Designing a nanobody against acylphosphatase

The starting design is a nanobody (VHH) that sits across helical surfaces and an adjoining loop of an acylphosphatase from Phanerochaetaceae. Every structure and binding outcome here comes from computation, not experiment.

Target sequence: MALKSIEFSVSGLVQGVGYRYFVKGVARAEGLVGWVKNDPAGHVIGMAQGDGTAVETLKRELSIGPQHAKVTKVEVKSETSIDRLQFSSFNITY

Starting nanobody: DVQLVESGGGLVQPGGSLRLSCAASESLSNLKRVAWYRQGPGEQRELVAVILSDGSTWYADSVKGRFTISRDNAKNMVYLLMSNLRPEDTAVYYCNRDVVAPWGQGTQVTVSS

Predicted complex (target, then binder):
């Protein structure tokens, strides 16, 4: 399975509800690497890289979110094939 | 906060079957998501299967076709039916709402000849 890299933005009630911790937990359980953070506009944004099926799992999970989130939109800003992973783990950043 | 309590683990032979249970402290209709995870010795916790409140499901590739997640709203239970078990399925199994909620004690599954 080819390695994939996605950039994403999640809109809705997604800040202050544990969304970044949810993403980190799901991503690490799928063996994905990358980062996630809150942006000033109120979205949760990030990048995830790994096996294509793991990336698809993360996409599904982004539309759900943790219990108290209300996800209104998941935008995949880019999705590309890559030759090698560009991060060593998955982390919450700024 | 919801409590999810795992049970049903045990020792089983390769190729055998086992059903794990996840008992919820409140109505399952209040939970958008329940997932099973597992953690083998010295390994990170990995996602196994997910079920949503609408009944839709998905599975890790390593268990697809062998494991089935289901829910019984009348009993407030989520189940993981594990079939054709392999030694690499040996782990402590956990059910959890959304990773953000506290983890339970888990239930040990050991697959050995």
């Amino acid at each position: 399975m080819a390695l994939k890299s996605i950039e994403f933005s999640v809109s809705g009630l997604v800040q202050g509800v544990g969304y970044r911790y949810f993403v980190k937990g799901v991503a690490r359980a799928e063996g994905l690497v990358g980062w996630v953070k809150n942006d000033p506009a109120g979205h949760v944004i990030g990048m995830a890289q790994g096996d294509g099926t793991a990336v698809e799992t993360l996409k599904r999970e982004l539309s759900i979110g943790p219990q108290h989130a209300k996800v209104t939109k998941v935008e995949v800003k880019s999705e590309t094939s890559i030759d090698r992973l560009q991060f060593s783990s998955f982390n919450i950043t700024y | 906060d919801v409590q999810l309590v795992e049970s049903g683990g045990g020792l089983v032979q390769p190729g055998g079957s086992l059903r794990l249970s996840c008992a919820a402290s409140e109505s399952l209709s209040n939970l958008k998501r329940v997932a099973w995870y597992r953690q083998g010795p010295g390994e990170q916790r990995e996602l196994v299967a997910v079920i949503l409140s609408d009944g839709s499901t998905w599975y890790a590739d390593s268990v697809k076709g062998r494991f089935t997640i289901s829910r019984d709203n009348a009993k407030n239970m989520v189940y993981l039916l594990m079939s054709n078990l392999r030694p690499e399925d040996t782990a402590v199994y956990y059910c959890n709402r959304d990773v953000v909620a506290p983890w339970g004690q888990g239930t040990q599954v050991t697959v050995s000849s």

Numbering runs sequentially along each chain, not by an antibody scheme. In the binder's CDR1, Asn30 and Lys32 hydrogen-bond to the target loop around Gln67, while Arg33 pairs with target Glu61. In CDR2, Leu52 and Trp58 rest against target Ile64. CDR3 reaches target Tyr21, Phe22, Gly25, Pro66 and Gln67, and framework Tyr37 meets target Ala29. Each candidate makes one substitution in the template, the best binder so far, and is compared with it.

1. Problem: Binder Val99, in CDR3, touches target Gly25. Does V99L leave the target bound more firmly? Solution: Yes, more firmly in the prediction, and this candidate becomes the template. Leucine keeps that contact and reaches target Val26, probably burying more nonpolar helix surface.

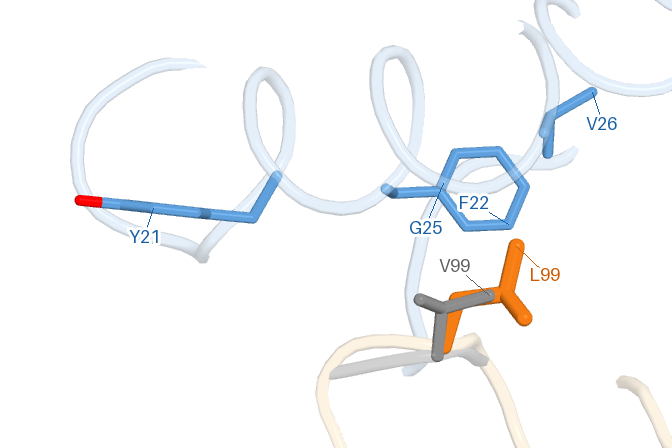
V99L beside target Tyr21, Phe22, Gly25 and Val26, with the old side chain gray, the new one orange and target residues blue. In every panel, a dashed line is a polar contact in that particular model; the text follows the consensus of the predictions, so the two can differ.

2. Problem: Binder Leu31, in CDR1, only grazes target Gln67. Suppose L31G is introduced: what happens to binding? Solution: It is predicted to weaken greatly. No reliable pose emerges, which so marginal a contact does not explain. Glycine may loosen CDR1 and unsettle its neighbours.

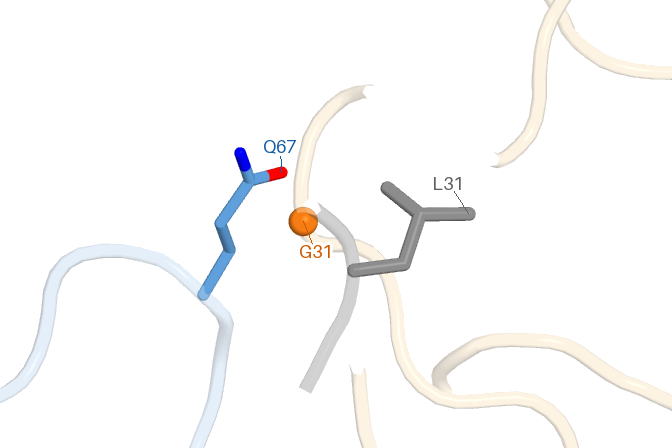
L31G beside target Gln67.

3. Problem: Binder Lys32 hydrogen-bonds to the backbone of target Ile64, Pro66 and Ala69, and lies against Ile64 and Gln67. Evaluate K32R: better binder, worse or equivalent? Solution: A far worse predicted binder, with uncertain placement. The charge is preserved, but arginine's broad, flat tip may not fit where lysine's compact ammonium group meets the backbone carbonyls.

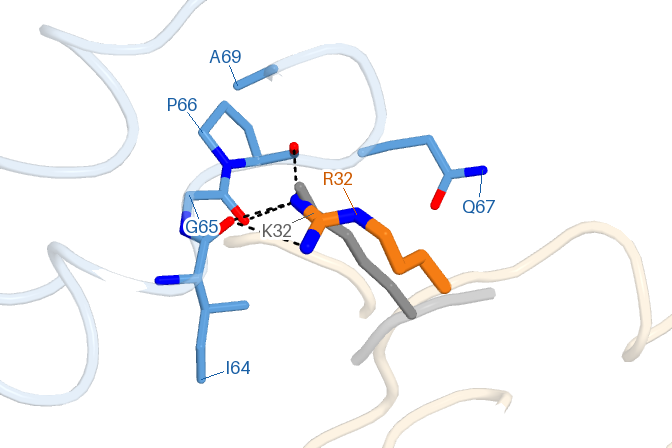
K32R with target Ile64, Gly65, Pro66, Gln67 and Ala69.

4. Problem: Binder Asp98, in CDR3, touches target Phe22 and Pro66 and hydrogen-bonds to the backbone of Gln67. Is D98Y an improvement? Solution: No, a large predicted regression. The binder finds no convincing position, perhaps because tyrosine is too bulky to reproduce aspartate's close approach to the backbone.

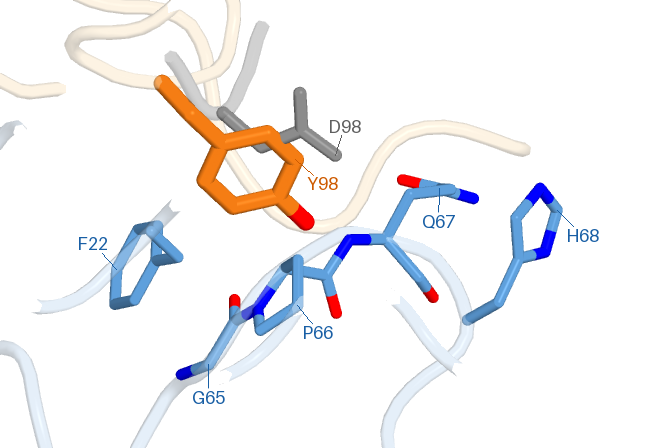
D98Y laid onto the template's pose, near target Phe22, Pro66 and Gln67.

5. Problem: Binder Leu52, in CDR2, rests on target Ile64. Would you expect L52M to destabilise the complex? Solution: Yes, severe destabilisation is predicted, leaving the pose unresolved. Methionine is also hydrophobic, so leucine's shorter, branched shape probably matters.

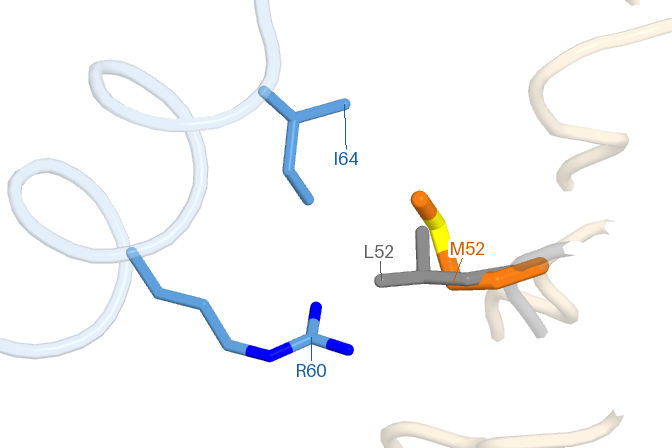
L52M beside target Arg60 and Ile64.

6. Problem: Binder Arg33 forms a salt bridge with target Glu61 and leans on Phe22 and Ile64. Tell me whether R33I gains or loses affinity. Solution: It loses much of its predicted affinity, and no dependable complex results. Isoleucine cannot form the salt bridge and may be too short to reach those nonpolar partners.

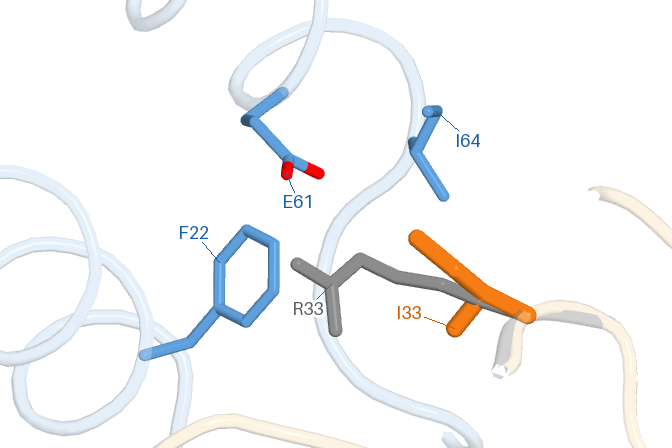
R33I laid onto the template's pose, with target Phe22, Glu61 and Ile64.

7. Problem: Binder Trp58, in CDR2, covers target Arg60, Glu61 and Ile64. Does W58K hold the target more firmly than the template does? Solution: No, far less firmly, as modelled. Lysine touches only target Thr57, and binder Asp98 loses contact with target Phe22. A thin, flexible chain seems a poor replacement for a ring lying against this helix.

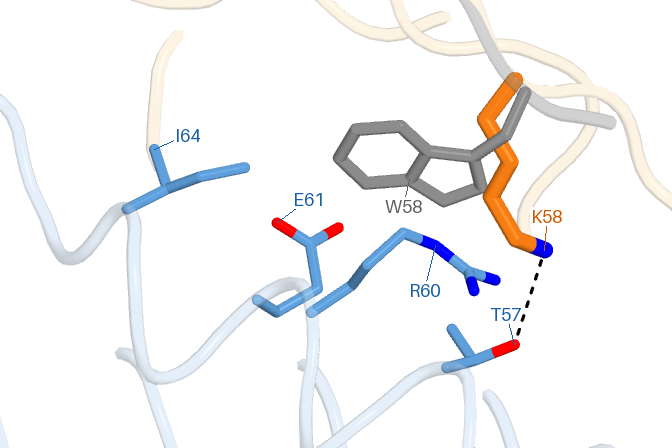
W58K with target Thr57, Arg60, Glu61 and Ile64.

8. Problem: Suppose L52F replaces the binder leucine that touches target Ile64. What happens to binding? Solution: It is expected to weaken sharply. The candidate cannot be placed reliably, suggesting that this spot does not accommodate a larger, rigid ring.

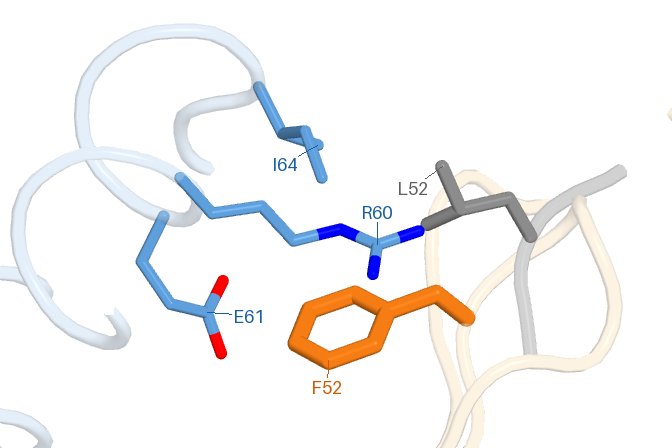
L52F near target Arg60, Glu61 and Ile64.

9. Problem: Evaluate L52Q, at the same contact with target Ile64: better binder, worse or equivalent? Solution: A much worse binder by prediction, with no trustworthy pose. Burying a polar amide against isoleucine likely costs hydrogen bonds to water without replacing them.

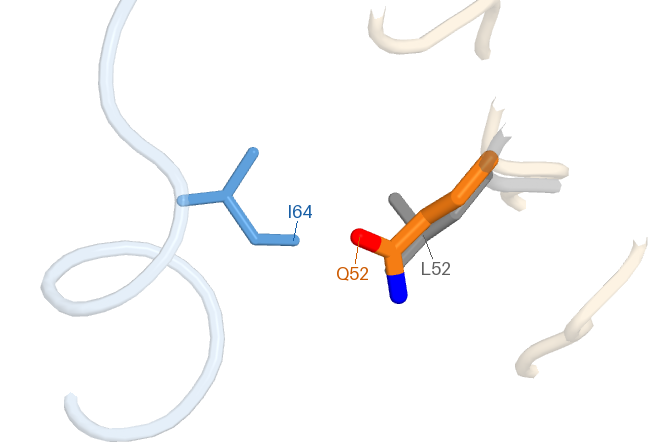
L52Q beside target Ile64.

10. Problem: Binder Asp98 meets target Phe22, Pro66 and the backbone of Gln67. Does D98N improve binding? Solution: No, computed binding regresses steeply, and the arrangement becomes uncertain. Asparagine is nearly the same size, which points to a need for the carboxylate's charge or its paired hydrogen-bond acceptors.

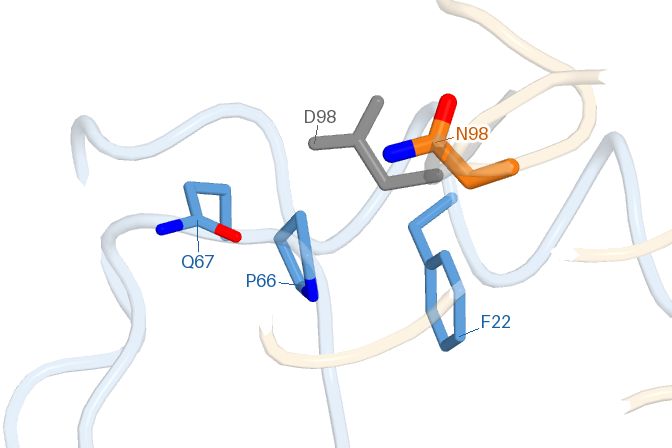
D98N laid onto the template's pose, with target Phe22, Pro66 and Gln67.

11. Problem: D98T replaces that same binder aspartate, hydrogen-bonded to target Gln67. Would you expect it to destabilise the complex? Solution: Yes, the modelled complex is greatly destabilised and lacks a clear pose. Threonine is neutral and branches near the backbone, so it probably matches neither the charge nor the reach of aspartate.

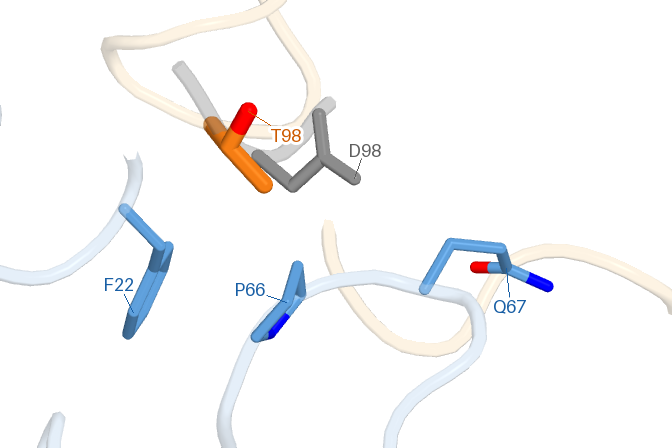
D98T laid onto the template's pose, near target Phe22, Pro66 and Gln67.

12. Problem: Binder Arg97, in CDR3, lies against target Gln67. Tell me whether R97N gains or loses affinity. Solution: It loses predicted affinity. Asparagine scarcely reaches Gln67, and target Phe22 loses contact with binder Asp98 and Val100 while gaining binder Leu99. The shorter side chain may let CDR3 shift.

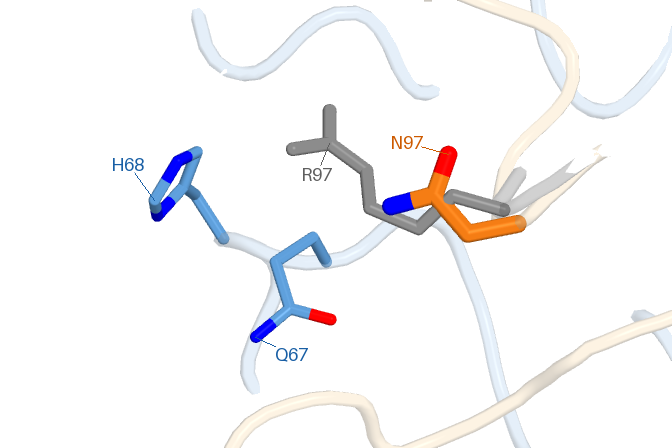
R97N beside target Gln67 and His68.

13. Problem: In the template, CDR3's Val100 nestles against target Gly18, Tyr21 and Phe22. Does V100G leave the target bound more firmly? Solution: No, much less firmly by prediction, with no well-defined placement. Removing the side chain probably uncovers the aromatic patch and makes CDR3 floppier.

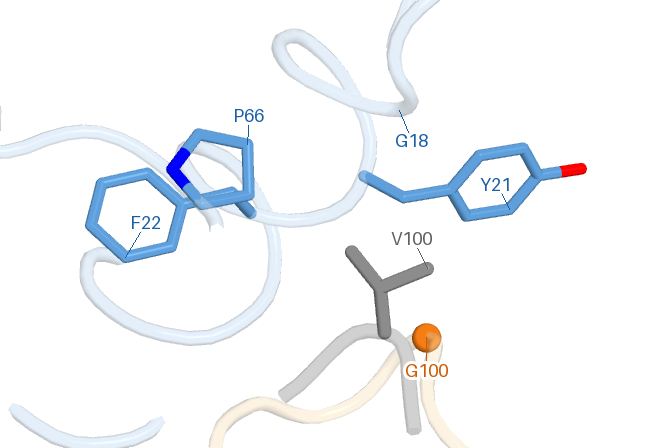
V100G with target Gly18, Tyr21, Phe22 and Pro66.

14. Problem: Suppose R33Y replaces the binder arginine that spans target Phe22, Glu61 and Ile64. What happens to binding? Solution: It is predicted to weaken drastically, and no credible pose appears. Whatever packing the ring offers apparently cannot replace arginine's reach and positive charge.

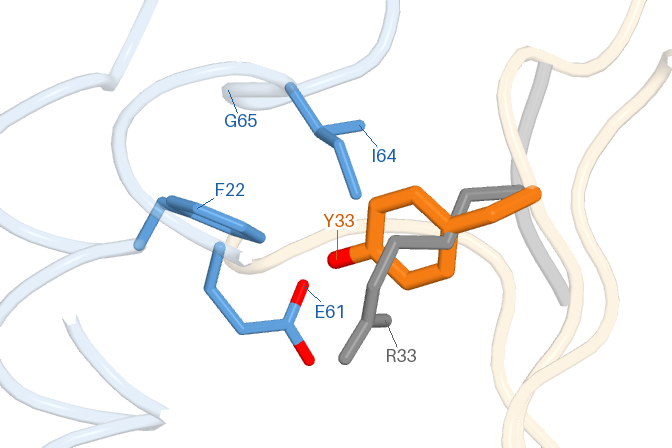
R33Y laid onto the template's pose, near target Phe22, Glu61 and Ile64.

15. Problem: Binder Arg33 pairs with target Glu61. Evaluate R33E: better binder, worse or equivalent? Solution: A far worse computed binder, whose position is unresolved. Glutamate likely repels Glu61, although the neutral replacements suggest that losing arginine is damaging enough.

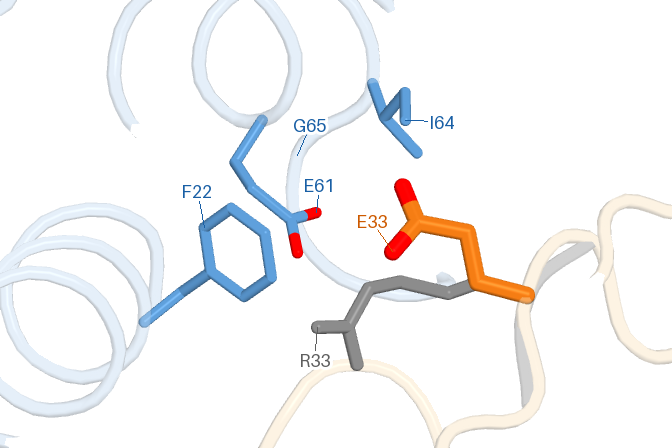
R33E laid onto the template's pose, with target Phe22, Glu61 and Ile64.

16. Problem: Binder Trp58 lies over target Arg60, Glu61 and Ile64. Is W58D an improvement? Solution: No, a large predicted regression. Aspartate forms a salt bridge with Arg60 but loses Glu61 and Ile64. Binder Lys32 gains packing against target Pro66, while binder Asp98 parts from target Phe22. The new charge pair seemingly cannot repay the lost aromatic surface.

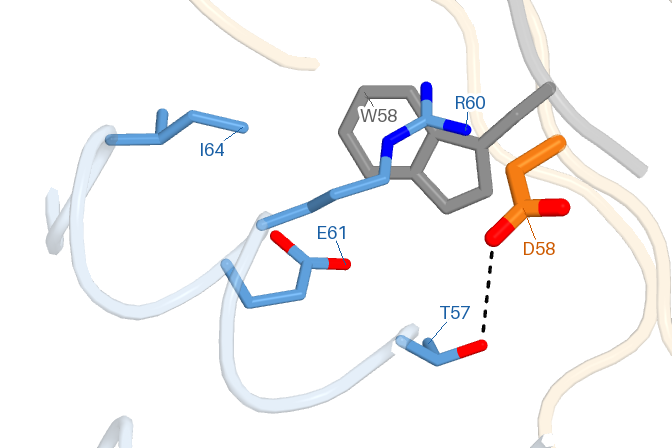
W58D with target Thr57, Arg60, Glu61 and Ile64.

17. Problem: W58F changes the binder ring covering target Arg60, Glu61 and Ile64. Would you expect it to destabilise the complex? Solution: No, the complex is predicted to be stabilised, and this candidate becomes the template. Phenylalanine keeps those partners, and binder Lys32 gains packing against target Pro66. That gain also accompanies W58D, so it is not sufficient alone. The smaller ring may simply fit better while preserving the nonpolar cover.

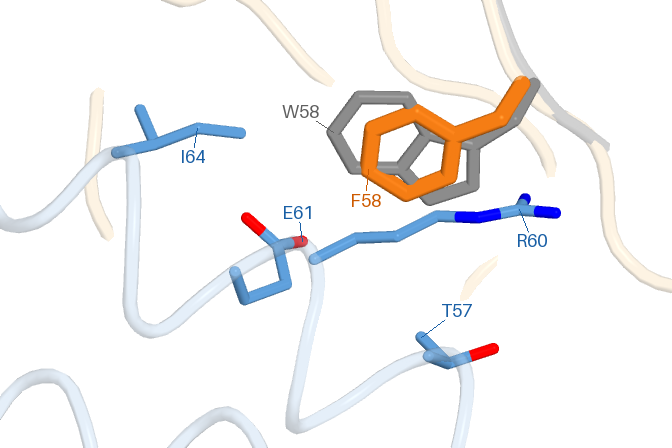
W58F with target Thr57, Arg60, Glu61 and Ile64.

The best design carries V99L and W58F. It has a confidently modelled interface and is predicted to bind far better than the starting nanobody.

Final sequence: DVQLVESGGGLVQPGGSLRLSCAASESLSNLKRVAWYRQGPGEQRELVAVILSDGSTFYADSVKGRFTISRDNAKNMVYLLMSNLRPEDTAVYYCNRDLVAPWGQGTQVTVSS

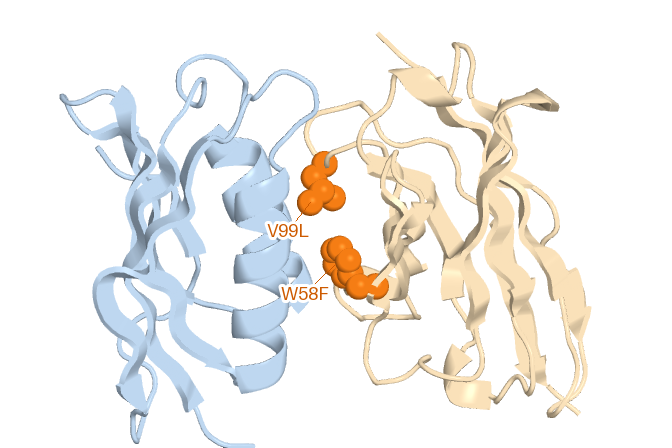
The whole final complex, with the target pale blue, the binder pale orange and the V99L and W58F side chains as orange spheres.

The predictions favor a binder that combines precise polar contacts with well-fitted nonpolar ones. On the polar side, they favor binder Lys32 and Asp98 against the backbone of the target loop, binder Arg33 against target Glu61, and the long binder Arg97 alongside target Gln67. Even close relatives, arginine at 32 or asparagine at 98, fare badly.

Against the target helices, they favor leucine at binder position 52 for Ile64, phenylalanine at 58 for Arg60, Glu61 and Ile64, leucine at 99 for Gly25 and Val26, and valine at 100 for Tyr21 and Phe22. They argue against glycine at binder positions 31 and 100, longer, bulkier or polar side chains at 52, and trading the aromatic ring at 58 for a charge, even one that makes a salt bridge.